User: A tryptophan sits among the helices at the binding site of this DUF357 domain-containing protein. How does the nanobody meet it?

Target: MEKLKEETLKMLEKIEPLVDRIKITDEKGEEMLTNMKAYIADSKHFLNNKDFIKAFESVVWSWAILEICEELEVLKIEK

Starting nanobody: QVQLQESGGGLVQPGGSLRLSCAASGTTISNYPLGWYRQAPGKERELVASIIPGDRTLYAESVEGRFTISRDNVKNTLYLQMNSLKPEDTAMYYCRDFINSSWGQGTQVTVSS

Here is the predicted structure of the unmutated complex.
């Protein structure tokens, strides 16, 4: 069963629109946005190569960074 | 399973310093995104400091310049050095592992005016 693939796809589908709506307020936010996009790209790369463990890990790390940055107000997500 | 245990809290005068520790067990947490939260009575838990992959650190505006988060990968322990403490820093402090969604039990910091 491809439970890990399905969860990875769901997390990617949720985070990509959020990343598109991020407003950067300083240089630190810019660096964090770049970091999040790199993890998202890694997740897609591993997904394409059917490495579902690494694909899942990569998108989880992107979500962790987003949560941290939002809570610390390093970036803001427009509605 | 990652287990987190905070320590180092206590009673301190304004302007004083404390160092909090968060010992992790069950697995290594090197390079993991981790953070320190605090919760004052009647308020919501808030993130005050975080360390992320590459050992980059991020702080809430209210503590930046006064608090320093760090990690010792050999001891598998997260630290929060708190300097220039103020009465508003009084809270229960918790460490969190953002990957495993694990929390510690908390350690109380009281800054009496």
């Amino acid at each position: 069963m491809e439970k890990l693939k399905e969860e990875t796809l769901k997390m990617l589908e949720k985070i990509e629109p959020l990343v598109d709506r991020i407003k950067i307020t300083d240089e630190k936010g810019e660096e964090m946005l770049t970091n999040m996009k790199a993890y998202i790209a890694d997740s897609k790369h591993f997904l394409n190569n059917k490495d579902f463990i690494k694909a899942f890990e990569s998108v989880v790390w992107s979500w962790a960074i987003l949560e941290i940055c939002e809570e610390l107000e390093v970036l803001k997500i427009e509605k | 399973q990652v287990q987190l245990q905070e320590s180092g809290g206590g009673l301190v005068q304004p302007g004083g310093s404390l160092r909090l520790s968060c010992a992790a067990s069950g697995t290594t947490i090197s390079n993991y995104p981790l953070g320190w939260y605090r919760q004052a009575p009647g308020k919501e838990r808030e993130l005050v400091a975080s360390i992320i992959p590459g050992d980059r650190t991020l702080y809430a505006e209210s503590v930046e310049g006064r608090f320093t988060i760090s990690r010792d990968n050999v001891k598998n322990t997260l630290y929060l050095q708190m300097n220039s403490l103020k009465p508003e820093d009084t809270a229960m402090y918790y460490c969190r592992d953002f990957i495993n969604s694990s929390w510690g039990q908390g350690t109380q910091v009281t800054v009496s005016s």

Reply: Numbering each chain sequentially, that tryptophan is the target's W61, contacted by the binder's Y32, P33, P53 and I99. Nearby, target I68 meets binder L47, S50 and F98. All structures and binding outcomes here are computed, not measured.

User: The opening round is S50A, in CDR2, where serine rests against target I68. How does binding compare with the start?

Reply: It is predicted to be comparable, so the start stays. Alanine keeps the I68 contact, suggesting the hydroxyl is dispensable.

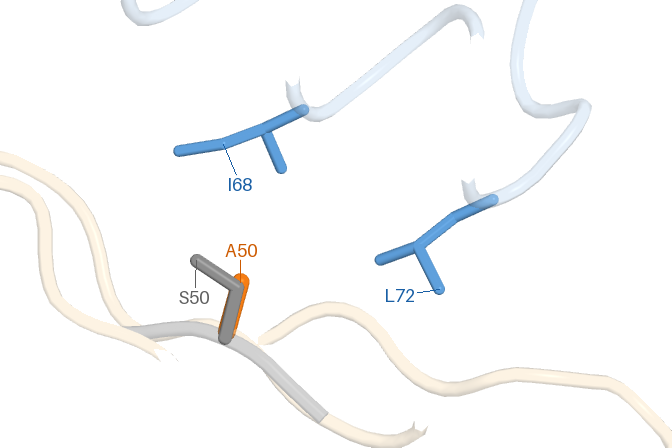
S50A beside target I68 and L72, with the old side chain gray, the new one orange and target residues blue. In every panel, a dashed line is a polar contact in that particular model; a bond that most other predictions lack is treated as absent in the text.

User: Does S50I, at that same contact, hold the target more firmly?

Reply: No, far less firmly in the prediction, with no reliable binding arrangement. Branched isoleucine may be too bulky beside I68.

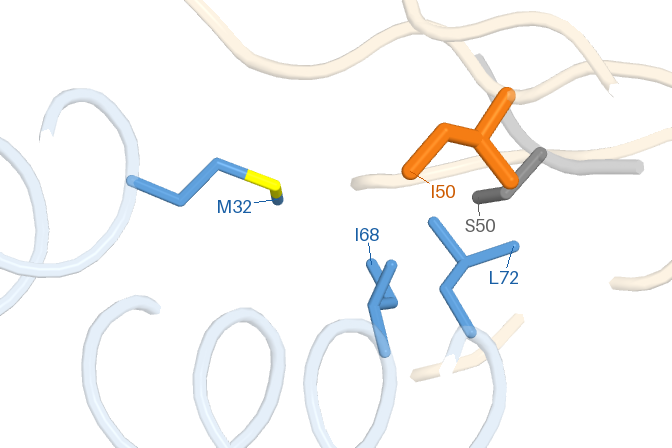
S50I with target M32, I68 and L72.

User: CDR1's Y32 touches target W61, and CDR3's F98 touches E67 and I68. Is Y32H with F98L tolerated?

Reply: No, predicted affinity drops sharply and the placement becomes uncertain. Both side chains shrink, and either could be responsible.

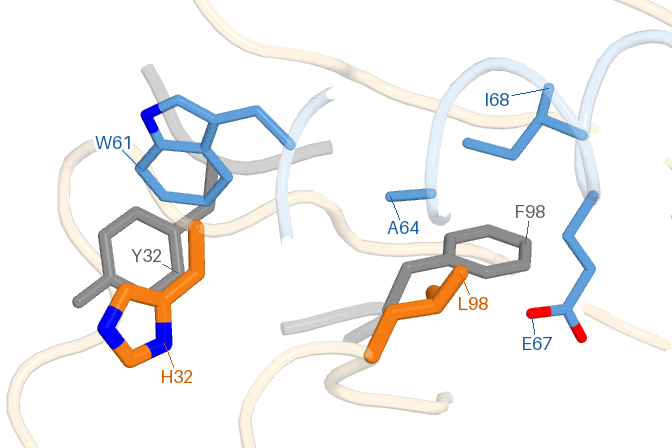
Y32H and F98L with target W61, A64, E67 and I68.

User: CDR1's P33 lies against target W61 and A64, and S50 against I68. How does P33L with S50T compare?

Reply: Binding is predicted to be far worse, with no dependable complex. Losing proline's rigidity or adding a branch at 50 could each spoil the fit.

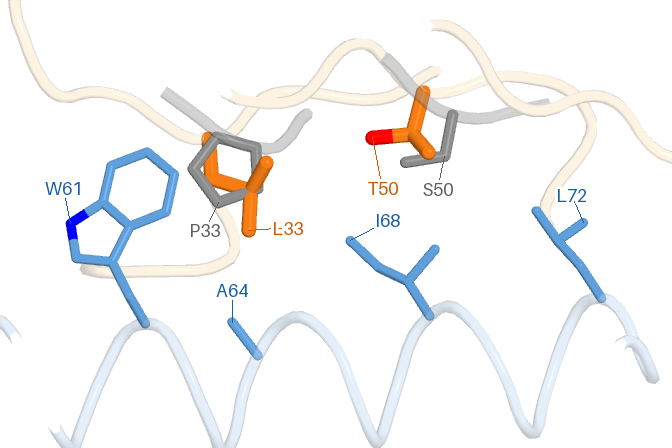
P33L and S50T with target W61, A64, I68 and L72.

User: Does Y32S with F98L, replacing the same two rings by W61 and I68, tighten binding?

Reply: No, modelled binding is much weaker and the geometry unresolved. F98L recurs, which casts suspicion on it without isolating it.

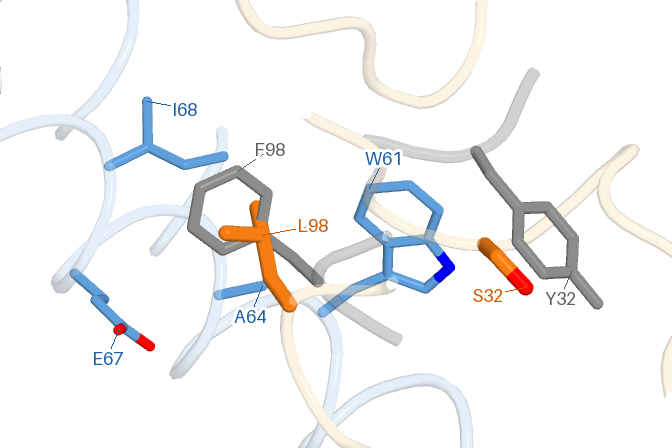
Y32S and F98L with target W61, A64, E67 and I68.

User: CDR2's Y59 grazes target L72, and CDR3's I99 contacts W61. Is Y59G with I99V tolerated?

Reply: No, predicted affinity falls. V99 meets target V60 instead of W61, G59 still grazes L72, and binder L58 gains contact with L72. Valine may cover too little surface, or glycine may loosen the backbone.

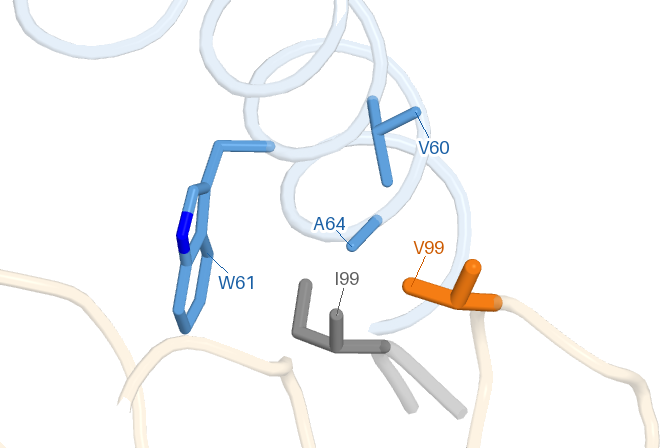
I99V with target V60, W61 and A64.

User: CDR1's N31 only brushes target W61. How does N31I compare?

Reply: It is predicted to bind far worse, with no trustworthy placement. So slight an original contact doesn't explain the loss.

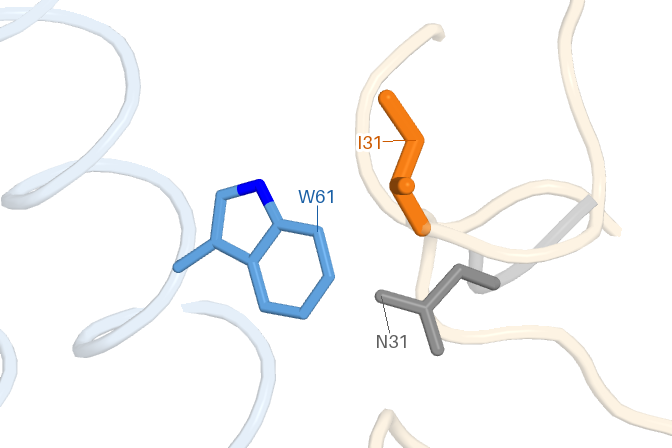
N31I with target W61.

User: CDR2's R56 skims target E31 and M32. Does R56W give a firmer hold?

Reply: No, the predicted hold is about as firm, and the start stays. Tryptophan lies more fully against both residues, so extra contact need not bring a gain.

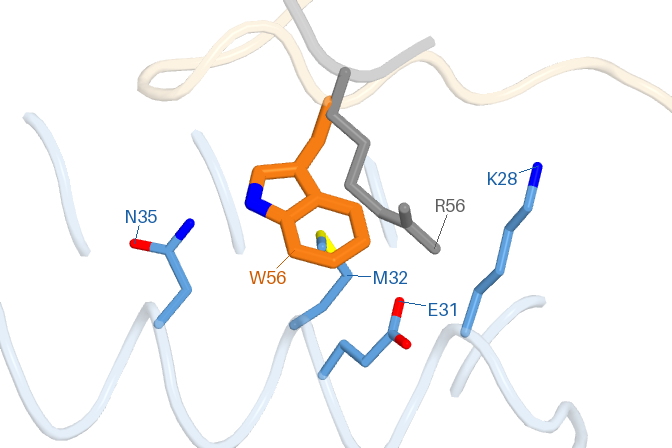
R56W with target K28, E31, M32 and N35.

User: Is Y32F, beside target W61, tolerated together with F98Q, beside E67 and I68?

Reply: No, expected affinity falls steeply and the complex is poorly defined. Position 32 loses only a hydroxyl, so polar glutamine beside I68 seems the likelier cause.

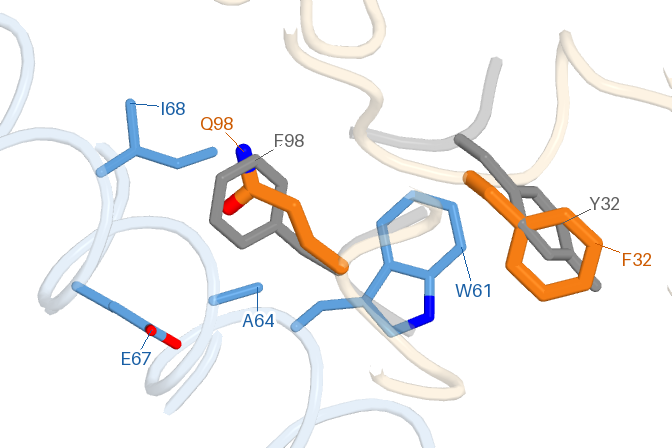
Y32F and F98Q laid onto the earlier design's pose, with target W61, A64, E67 and I68.

User: N31 and Y59 lightly touch target W61 and L72, respectively. How does N31K with Y59F compare?

Reply: It is predicted to bind worse. K31 leans on W61, F59 still skims L72, and binder L58 picks up L72. These added contacts don't account for the decline.

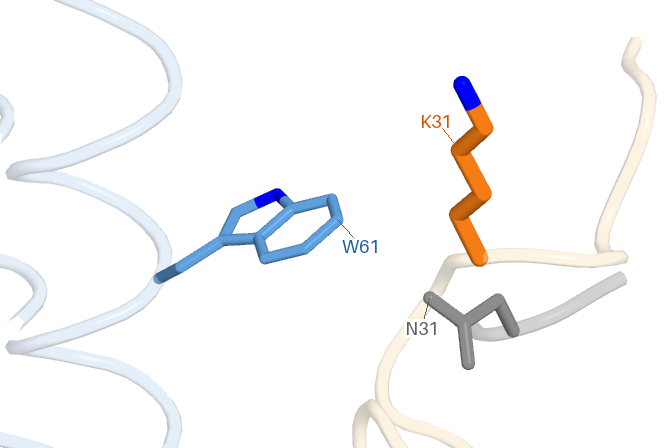
N31K with target W61.

User: R56 skims target E31 and M32, and I99 contacts W61. Does R56I with I99F bind more firmly?

Reply: Yes, more firmly by prediction, making this the best design so far. I56 settles against M32, F99 trades W61 for F56, E57 and V60, and binder F98 adds target A64. Both mutations plausibly bury more nonpolar surface, though their shares can't be separated.

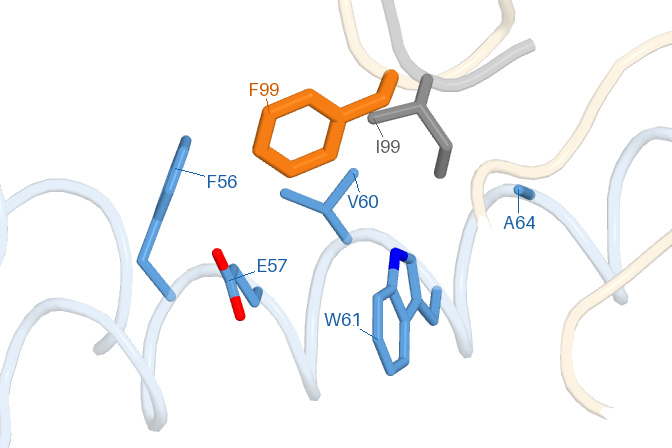
I99F with target F56, E57, V60, W61 and A64.

User: On that new design, CDR2's P53 touches target W61 and Y59 grazes L72. Is P53V with Y59V tolerated?

Reply: No, computed affinity is lower. V53 keeps W61 and adds Y39, and V59 still grazes L72, but binder I52 loses target I65. CDR2 may shift without its proline, although every pair changing Y59 has also lost ground.

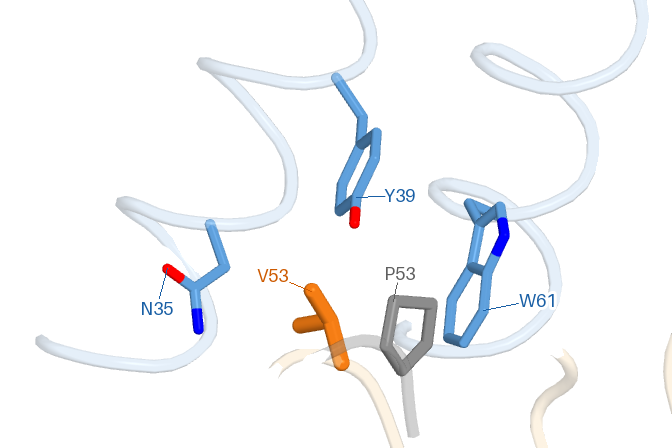
P53V with target N35, Y39 and W61.

User: CDR3's R96 forms a salt bridge with target E67, while F98 covers A64, E67 and I68. How does R96N with F98L compare?

Reply: Predicted binding is far worse. N96 makes no lasting contact and L98 keeps only I68. Binder Y37 loses target E71, hydrogen bond included, and F99 loses F56. New contacts form, from L47's backbone to E71, I52 to W61 and L58 to I68, but apparently cannot replace the lost charge pair and ring.

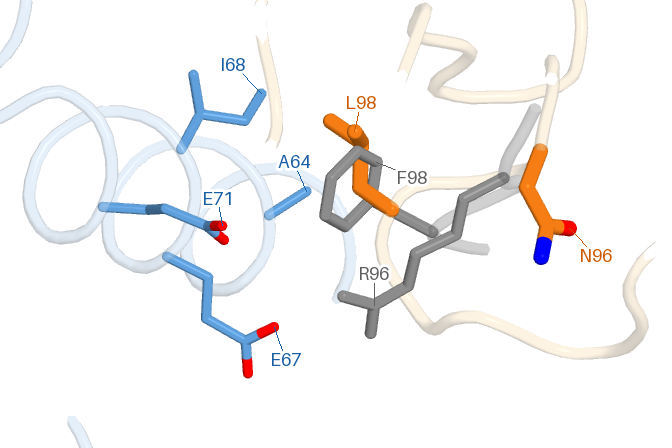
R96N and F98L with target A64, E67, I68 and E71.

User: S50 touches target I68, while CDR3's S101 has no stable target contact. Does S50A with S101N strengthen the hold?

Reply: Yes, the modelled hold is firmer, and both mutations join the best design so far. A50 keeps I68 and N101 makes no stable contact, leaving the gain unexplained. S50A alone was neutral in the starting design, so S101N or the changed background may matter.

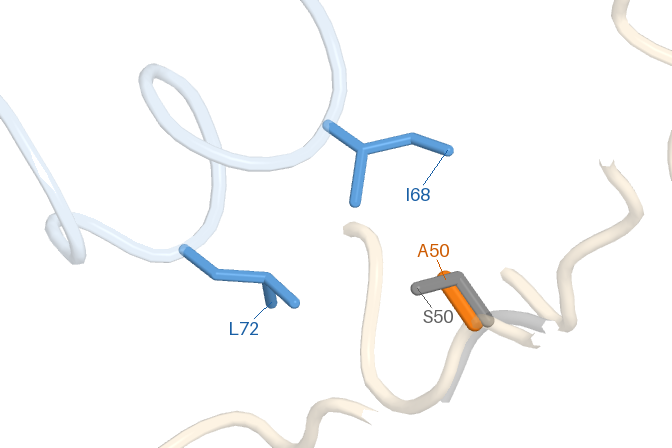
S50A with target I68 and L72.

User: P33 meets target W61 and A64, and F98 meets A64, E67 and I68. Is P33R with F98Y tolerated?

Reply: No, predicted affinity plunges and no convincing arrangement emerges. A long charged side chain or an added hydroxyl could each crowd the nonpolar surface around A64.

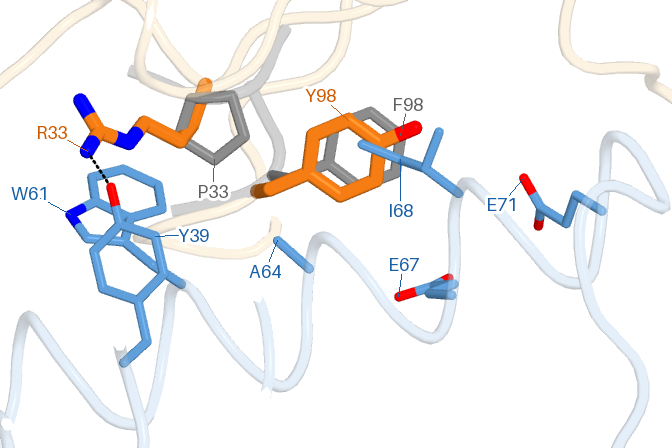
P33R and F98Y with target Y39, W61, A64, E67, I68 and E71.

User: By now, Y32 has no consistent target contact. How does Y32N compare?

Reply: It is predicted to bind better and becomes the best design so far. N32 also lacks a consistent contact, but neighboring N31 now rests against target W61, perhaps because CDR1 settles differently. In this background, at least, position 32 needs no ring.

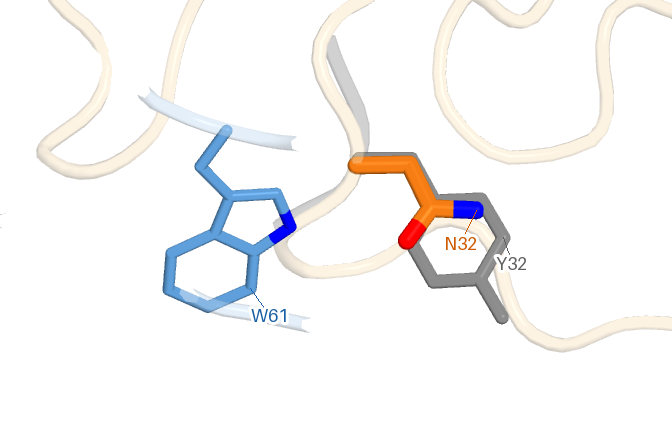
Y32N with target W61.

User: CDR2's I52 contacts target M32 and I65, and F98 contacts A64, E67 and I68. Does I52W with F98K bind more firmly?

Reply: No, far less firmly in the prediction, with no credible placement. Tryptophan may overfill its space, or lysine may put a charge against nonpolar surface.

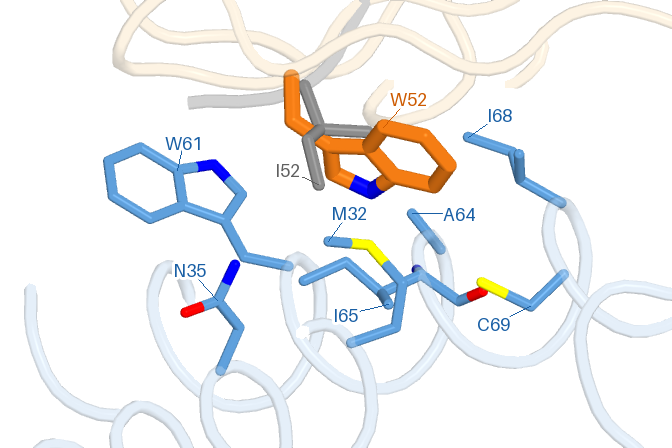
I52W and F98K laid onto the earlier design's pose, with target M32, N35, W61, A64, I65, I68 and C69.

User: Which design is best overall, and what does this target want?

Reply: The best carries Y32N, S50A, R56I, I99F and S101N. It is predicted to bind far better than the start, with a confidently modelled interface.

Final nanobody: QVQLQESGGGLVQPGGSLRLSCAASGTTISNNPLGWYRQAPGKERELVAAIIPGDITLYAESVEGRFTISRDNVKNTLYLQMNSLKPEDTAMYYCRDFFNNSWGQGTQVTVSS

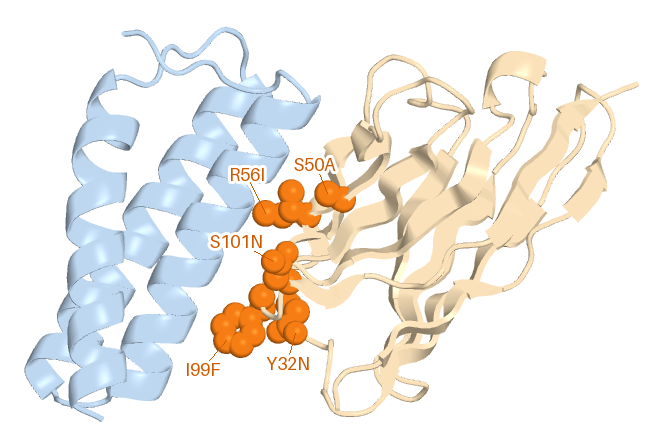
The final complex, with the target pale blue, the binder pale orange and side chains that differ from the start as orange spheres.

The predictions favor close nonpolar cover of the target's helices. Binder P33, P53 and N31 surround W61. F98 spans A64, E67 and I68, while F99 reaches F56, E57 and V60. The aliphatic I52, I56 and L58 gather on target M32, and L47 and a small residue at 50, alanine or serine, meet I68. Two polar links accompany this packing: R96's salt bridge to E67 and framework Y37's hydrogen bond to E71. The favored design also has asparagines at 32 and 101, neither in steady contact with the target.

The predictions disfavor isoleucine at 31 or 50. They also favor keeping F98, since every variant replacing it fares far worse, and suggest caution at P33, I52, P53, Y59 and R96, though all six were changed only alongside another mutation.